The target is a BEACH domain-containing protein from Actinomycetes.

Target sequence: MQLITAFDTAFGEFDRLVHEVRDDQWHAATPCADWSVRELVNHLVSEHLWAPHLLGGATLEDVGDRFDGDVLDGDPVLAWERAATASYPAFHREGALRGPVHVTGGEVPAPVYGWQMTADLAVHAWDLARGIEAEVIIPDELARTLHEQAEPEIPADGLPGLFGPPVEVPSSASPQDRLLALLGRRP

Starting nanobody binder, numbered sequentially along the chain: QVQLVESGGGMVQPGGSLRLSCAASGFPIRRLDMSWVRRAPGKGPEWVSYILAVDDALIYADSVKGRFTISRDNAKNTLYLQMNSLKPEDTALYYCARFFLIGRRLYAYWGQGTQVTVSS

Folding the sequences together gives this model.
Amino acid sequence: MQLITAFDTAFGEFDRLVHEVRDDQWHAATPCADWSVRELVNHLVSEHLWAPHLLGGATLEDVGDRFDGDVLDGDPVLAWERAATASYPAFHREGALRGPVHVTGGEVPAPVYGWQMTADLAVHAWDLARGIEAEVIIPDELARTLHEQAEPEIPADGLPGLFGPPVEVPSSASPQDRLLALLGRRP
Amino acid sequence: QVQLVESGGGMVQPGGSLRLSCAASGFPIRRLDMSWVRRAPGKGPEWVSYILAVDDALIYADSVKGRFTISRDNAKNTLYLQMNSLKPEDTALYYCARFFLIGRRLYAYWGQGTQVTVSS
């Protein structure tokens, strides 16, 4: 599966779900134990505010603490729309995926950052959908691709503060359920 | 349990060639993003080449493009760096690395390195 196709798919699904959040749902719990719906959306907004800078070659020092804390203010949907309007074109700009991206601990090729952002969008689309009691669609090819990339990196005990331990699923489980279970979710 | 062991370094004249090997154990290299990194005397680490698990994409630093080739042998669980047309500025300790990104934090595991010295 091509990276930009995968990114567009995950981006569209998360964007759709953000626009489905009702006013009384922002404090609802999500499968992310540390995050309400609002806090989950705040995470994605912050990441997509970072993306144009990182794809443009900025260092962590160049950005500083600009996107720390609450980046939603009084209008979470508008905050997402503004971050999305900056981030989406940044990933599609000619040459965006050619340079290194500066991250904590070093540099990575931009395609590695792109795949991580795609996984972040897809998995948190599921978390958001659970928080607002909506349906999510992670297409089978996308779910298989993300599962194949993540599986060798996920320890048996999970990653404390990020993922719980992988959850067992039946042999008949969908690609979506396999991906989510690998990352400590109970589909 | 994860181990990366580099070998194949040595002394060579400018224009010469070397082939570095990285024997991996504790994980299958075909499923992971792998790289070669070098550290020249008095300098920080410089990423030389990547091979990406998702599509076997090969990525090179501009300073080595056209001269170096990264490859892997999945049956032997070994990563390679073929270095041709070597220059004195290629002198460095060369490391094999396994890496992955979560959020904006890089996780990497490095071998002990193998020394490459290019001198006239």

Every structure and binding outcome described here comes from computational prediction, not measurement.

## Round 1: R31Q/L106P

Q: The starting binder is our first template. Its R31, in CDR1, forms a salt bridge with target E151 and touches P152. Its L106, in CDR3, shares a backbone hydrogen bond with target T104 and lies against G105, G106 and V108. What is the predicted effect of R31Q/L106P on binding?

A: Strongly negative. No reliable binding pose emerges. Proline lacks a backbone NH and could disrupt the pairing with target T104, while glutamine cannot form a salt bridge. Either substitution may be responsible.

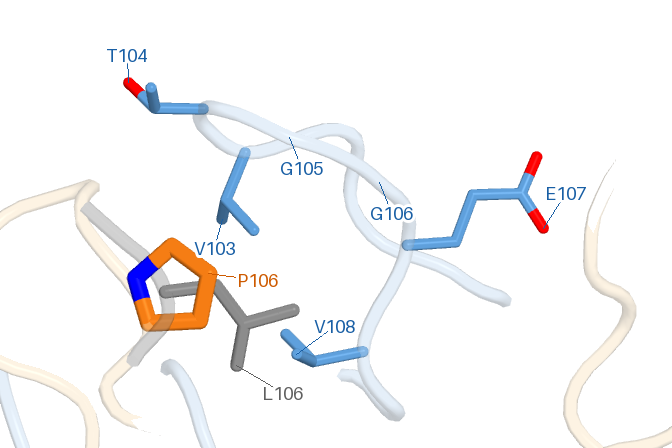
L106P beside target V103 through V108, with the old side chain gray, the new one orange and target residues blue. Dashes in these pictures mark polar contacts in a single prediction; only those that persist from model to model count as bonds in the text.

## Round 2: I102Y/L106Y

Q: In CDR3, binder I102 touches target L162, and binder L106 pairs with the backbone of target T104. How does I102Y/L106Y affect predicted binding strength?

A: It drops sharply, and the binder cannot be placed with confidence. One or both tyrosines may be too bulky for these positions.

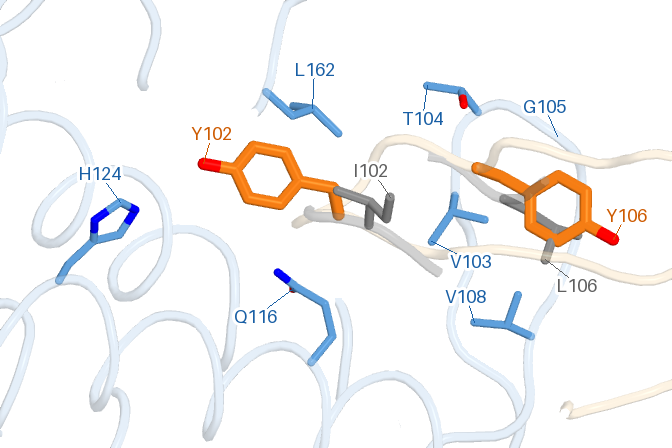
I102Y/L106Y with target residues including T104, V108, Q116 and L162.

## Round 3: L52K/L101D

Q: Binder L52, in CDR2, touches target V112, while binder L101, in CDR3, nestles among target V103, V112, Y113 and Q116. If the budget covers only improvements, does L52K/L101D qualify?

A: It doesn't; predicted binding falls steeply, with no dependable pose. Burying charge against this largely hydrophobic patch is probably costly, though the two substitutions cannot be judged separately.

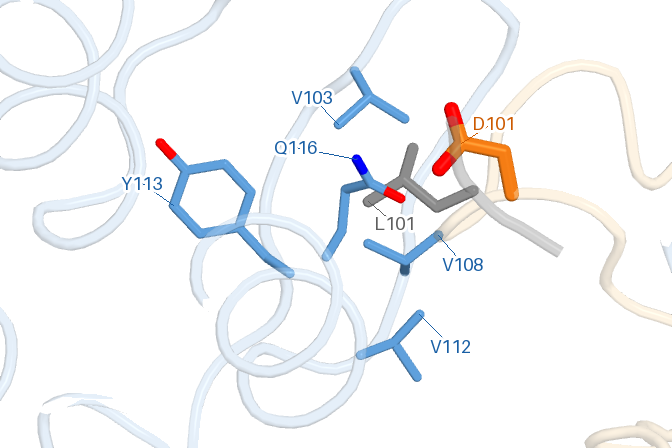
L101D laid onto the template's pose, among target V103, V108, V112, Y113 and Q116.

## Round 4: Y50S/F100N

Q: Binder Y50, in CDR2, rests on target P109, and binder F100, in CDR3, on target E153. Would Y50S/F100N hurt the binder's grip?

A: Yes, it is predicted to weaken binding. S50 only grazes target P109, while N100 still meets target E153. Losing the tyrosine ring against proline is a plausible cause, but F100N may contribute.

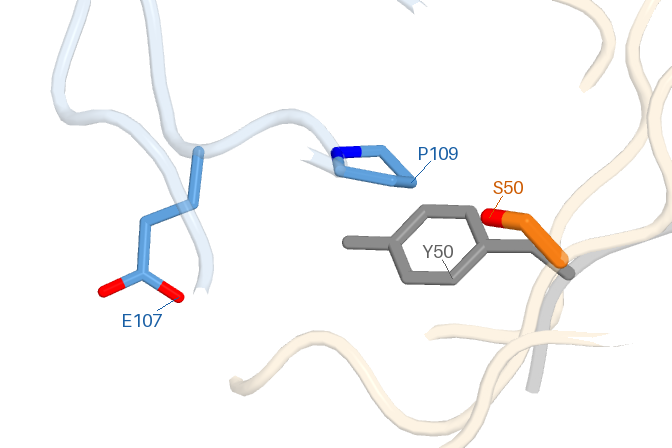
Y50S beside target E107 and P109.

## Round 5: I102L/R105K

Q: In CDR3, binder I102 contacts target L162 and binder R105 contacts target T104. Briefly, what does I102L/R105K do to binding?

A: It improves predicted binding, and this variant becomes the template. L102 and K105 keep the same partners, so the contacts don't explain the gain or show which substitution supplies it.

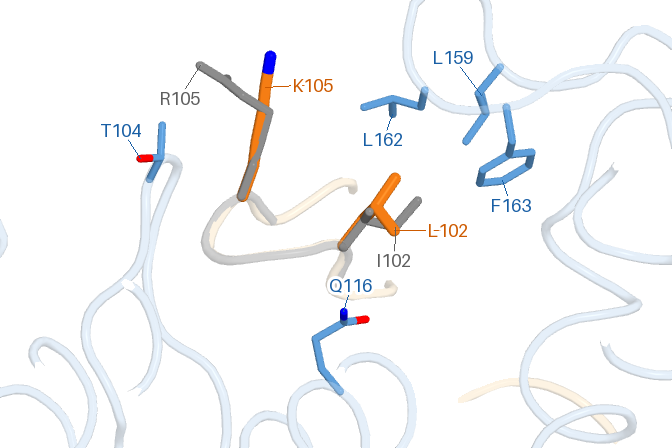
I102L/R105K with target T104, Q116, L159, L162 and F163.

## Round 6: V54T

Q: Binder V54, in CDR2, sits against the target's helical residues W115 and Q149. How does V54T stack up against the template?

A: Behind it on predicted binding. T54 keeps both contacts. Threonine has nearly valine's shape but trades a methyl for a hydroxyl, which probably suits the neighboring tryptophan less well.

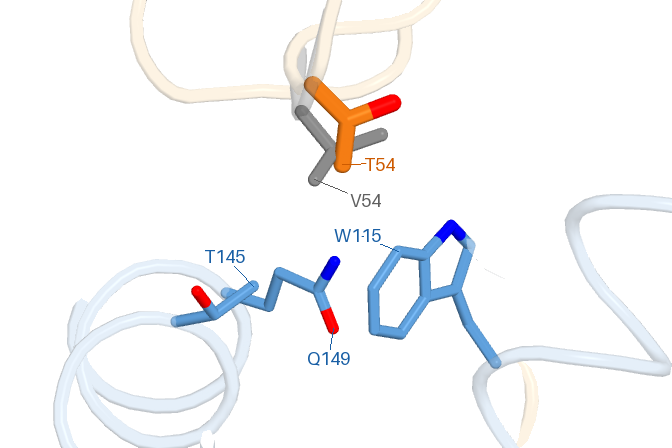
V54T near target W115, T145 and Q149.

## Round 7: Y50K

Q: The template's Y50 lies against target P109. What effect is Y50K expected to have on binding?

A: A very negative one, leaving no trustworthy pose. This single substitution shows that the position matters in its own right. A flexible, charged lysine is probably a poor replacement for a flat ring against proline.

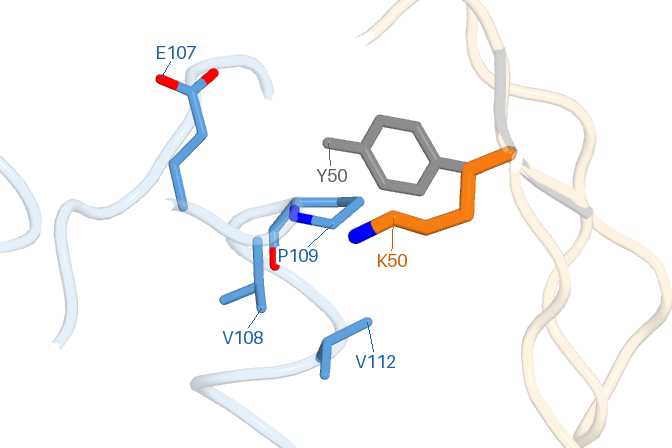
Y50K laid onto the template's pose, near target E107, V108, P109 and V112.

## Round 8: R31E

Q: Binder R31 makes a salt bridge to target E151 and touches P152. What is the impact of R31E on binding strength?

A: Predicted strength decreases. E31 still touches target P152, but the salt bridge is gone. The likely problem is a negative charge facing an already acidic helix.

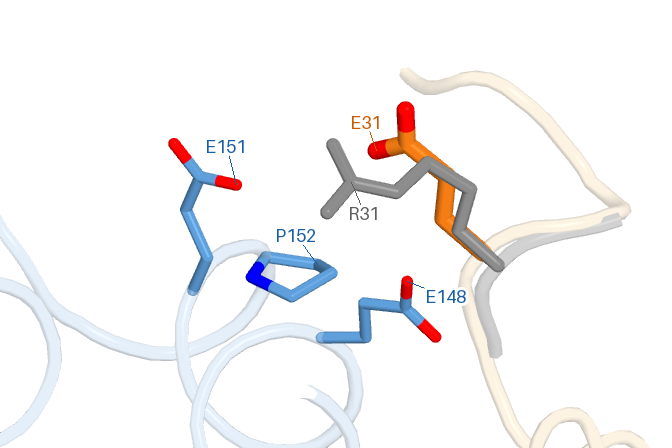
R31E beside target E148, E151 and P152.

## Round 9: D33P

Q: Binder D33, in CDR1, only brushes target V112. Does D33P earn a place on a shortlist reserved for better binders?

A: It doesn't; computed binding goes down. P33 reaches target E153, but binder R98 loses its salt bridge to that residue, and binder V54 loses contact with target W115. Proline may reshape the loop enough to disturb its neighbors.

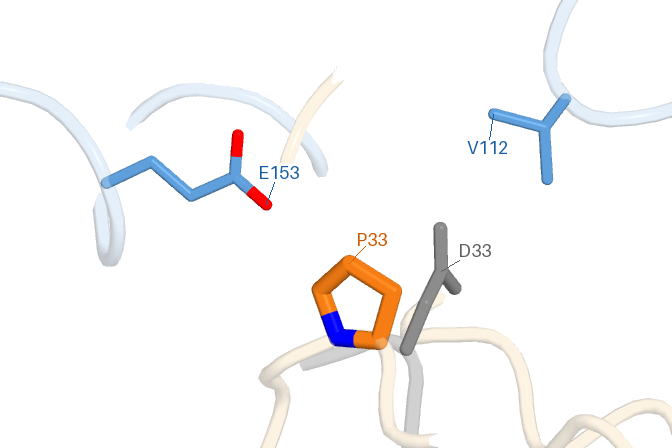
D33P with target V112 and E153.

## Round 10: R104W

Q: Binder R104, in CDR3, forms a salt bridge with target E47, leans on target W50 and L54, and shares a backbone hydrogen bond with target T104. Would R104W loosen the binder's hold?

A: Yes, modelled binding weakens. W104 lies against target E47, Y113, Q116, M117 and D120 instead. That new packing apparently cannot repay the loss of the salt bridge, the backbone bond and the old packing.

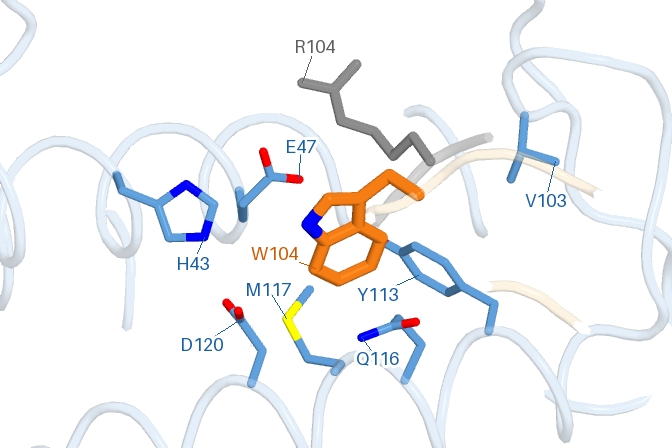
R104W among target residues including E47, Y113, Q116, M117 and D120.

## Round 11: L32H

Q: Binder L32, in CDR1, touches target P152 and E153. In short, what does L32H mean for binding?

A: A predicted improvement, so L32H joins the template. H32 stays against target P152 and adds a hydrogen bond to E153, while the binder's framework W47 picks up target G106 and E107. Histidine probably helps by offering the glutamate a polar partner without giving up the proline contact.

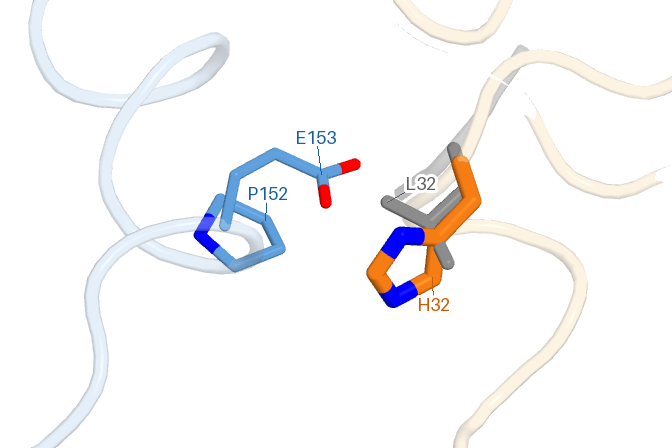
L32H beside target P152 and E153.

## Round 12: Y50V/R98K

Q: Binder Y50 rests on target P109, and binder R98, in CDR3, forms a salt bridge with target E153. How does Y50V/R98K compare with the template?

A: Far behind it in predicted binding. Both new residues keep those interactions, but nearby contacts shift: among other changes, binder L52 loses target V112 and binder F99 loses target V108. The smaller side chains may seat the binder differently, though neither can be singled out.

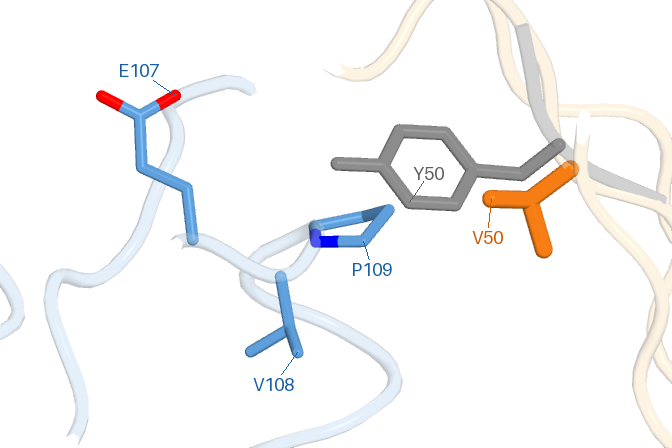
Y50V near target E107, V108 and P109.

## Round 13: L101S

Q: The template's L101 is surrounded by target V103, V108, V112, Y113 and Q116. In a word or two, what is the predicted effect of L101S?

A: Severely negative. S101 makes a backbone hydrogen bond to target Q116 but loses all of leucine's packing. Serine is probably too small and polar to fill this hydrophobic site.

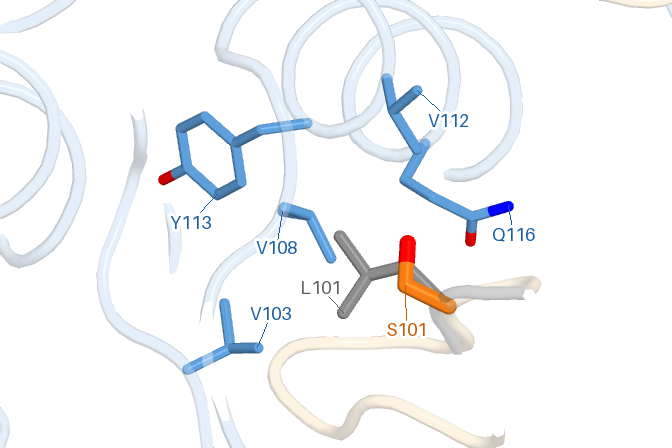
L101S among target V103, V108, V112, Y113 and Q116.

## Round 14: R104W

Q: With H32 now in the template, binder R104 still engages target E47, W50, L54 and T104. What does R104W do to binding strength here?

A: Predicted strength decreases again. W104 takes up the same contacts as in round 10, without the salt bridge or its backbone bond to target T104. The repeat suggests that arginine suits this site in either background.

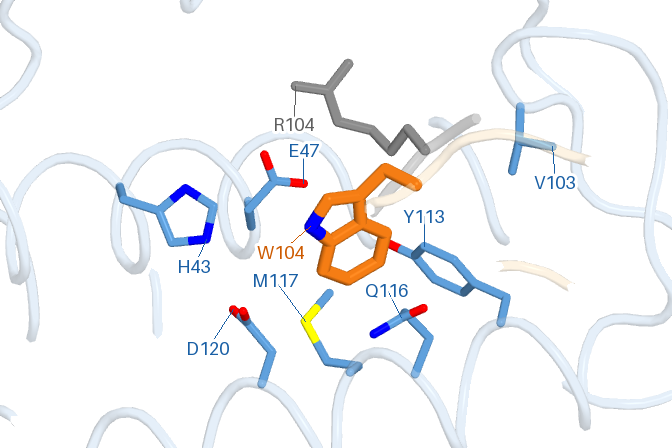
R104W with target residues including H43, E47, Y113 and D120.

## Round 15: G103R

Q: Binder G103, in CDR3, makes only glancing contact with target Q116. If only gains in binding are worth paying for, does G103R make the cut?

A: It doesn't; predicted binding is much weaker. R103 reaches target W35, H43 and L162 and hydrogen-bonds to H124, so its contacts alone don't explain the loss. The loop may need glycine's small size or unusual backbone freedom.

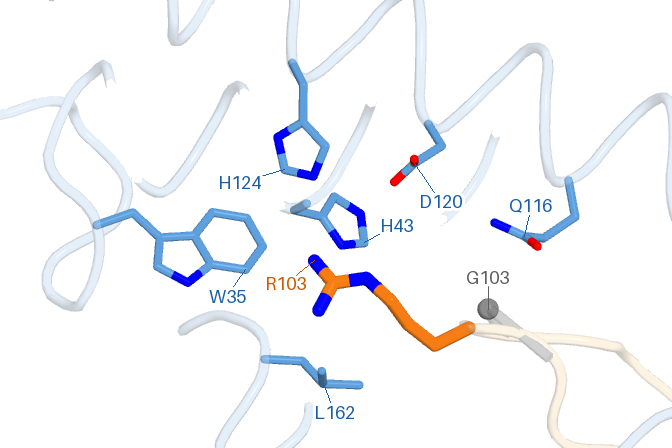
G103R among target W35, H43, Q116, D120, H124 and L162.

## Round 16: A53K

Q: Binder A53, in CDR2, has no lasting contact with the target. Would A53K hurt the binder's grip?

A: No, it is predicted to improve it, and A53K enters the template. K53 lies along target Q149, hydrogen-bonds to its backbone and forms a salt bridge with target E153. Lysine seems to supply the reach and charge this acidic helix favors, with no existing contact sacrificed.

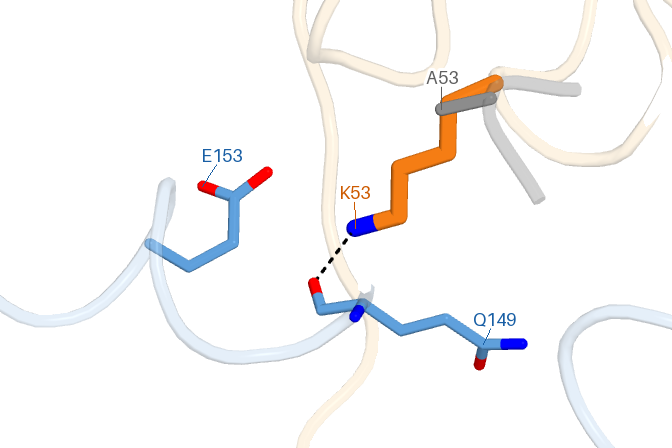
A53K beside target Q149 and E153.

## Round 17: L101I

Q: Binder L101 contacts target V103, V108, V112, Y113 and Q116. Briefly: L101I and binding?

A: Little or no predicted effect, so the template keeps leucine. I101 loses target V103 but holds the other contacts, and binder Y50 gains a hydrogen bond to the backbone of target E107. Taken with L101S, this suggests that hydrophobic bulk matters more here than exact branching.

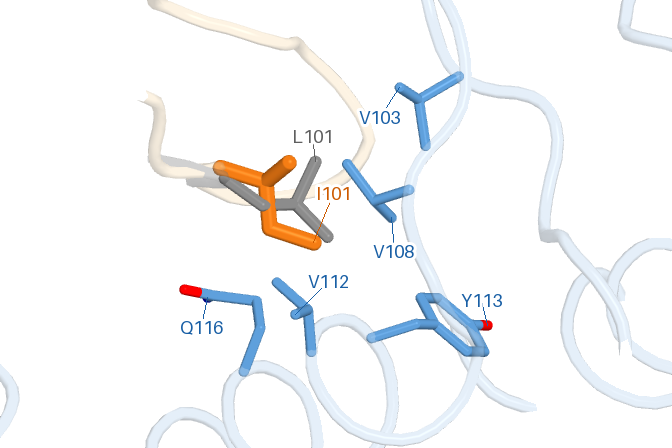
L101I among target V103, V108, V112, Y113 and Q116.

## Round 18: F100N/K105Q

Q: Binder F100 sits against target E153, and binder K105 against target T104. Where does F100N/K105Q stand relative to the template?

A: Far behind on predicted binding, with no convincing pose. Both variants carrying F100N fare poorly, which hints that the ring matters. It is never tested alone, however, and losing the charge of binder K105 could also count.

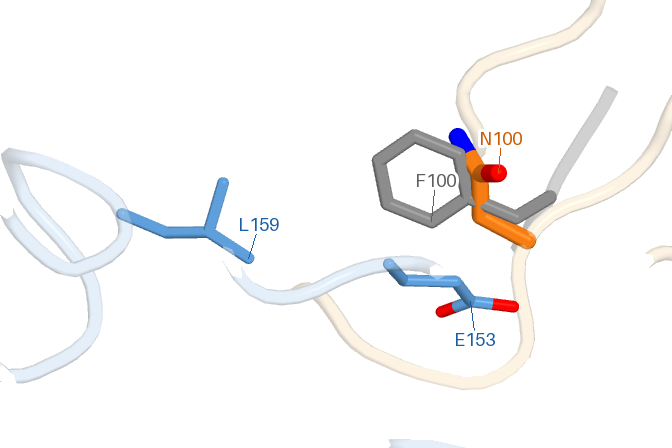
F100N near target E153 and L159.

## What the predictions favor

The best design carries L32H/A53K/I102L/R105K. Its predicted binding is far better than that of the starting binder, and its interface is modelled with confidence.

Final sequence: QVQLVESGGGMVQPGGSLRLSCAASGFPIRRHDMSWVRRAPGKGPEWVSYILKVDDALIYADSVKGRFTISRDNAKNTLYLQMNSLKPEDTALYYCARFFLLGRKLYAYWGQGTQVTVSS

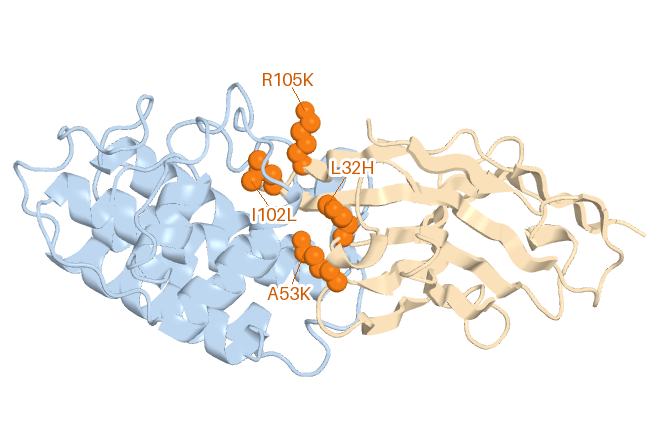
The final complex, with the target pale blue, the binder pale orange and the side chains of L32H/A53K/I102L/R105K as orange spheres.

Along the target's acidic helix, the predictions favor positive charges and hydrogen-bond donors: binder R31 for target E151, and binder H32, K53 and R98 around target E153. Arginine is also preferred over tryptophan at binder position 104, where it pairs with target E47.

On the hydrophobic surfaces, they favor leucine or isoleucine at binder position 101 against target V108, V112 and Y113, tyrosine at binder position 50 against target P109, and valine over threonine at binder position 54. The backbone bonds from binder R104 and L106 to target T104 look worth preserving. So do binder L52, F100, L102 and K105, although the evidence for these, as for L106, comes only from paired substitutions.

The predictions argue against small polar or charged residues at binder position 101, a negative charge at 31 and removal of the ring at 50. They also advise caution with prolines in the contacting loops and with bulk in place of binder G103, even where a substitution adds contacts.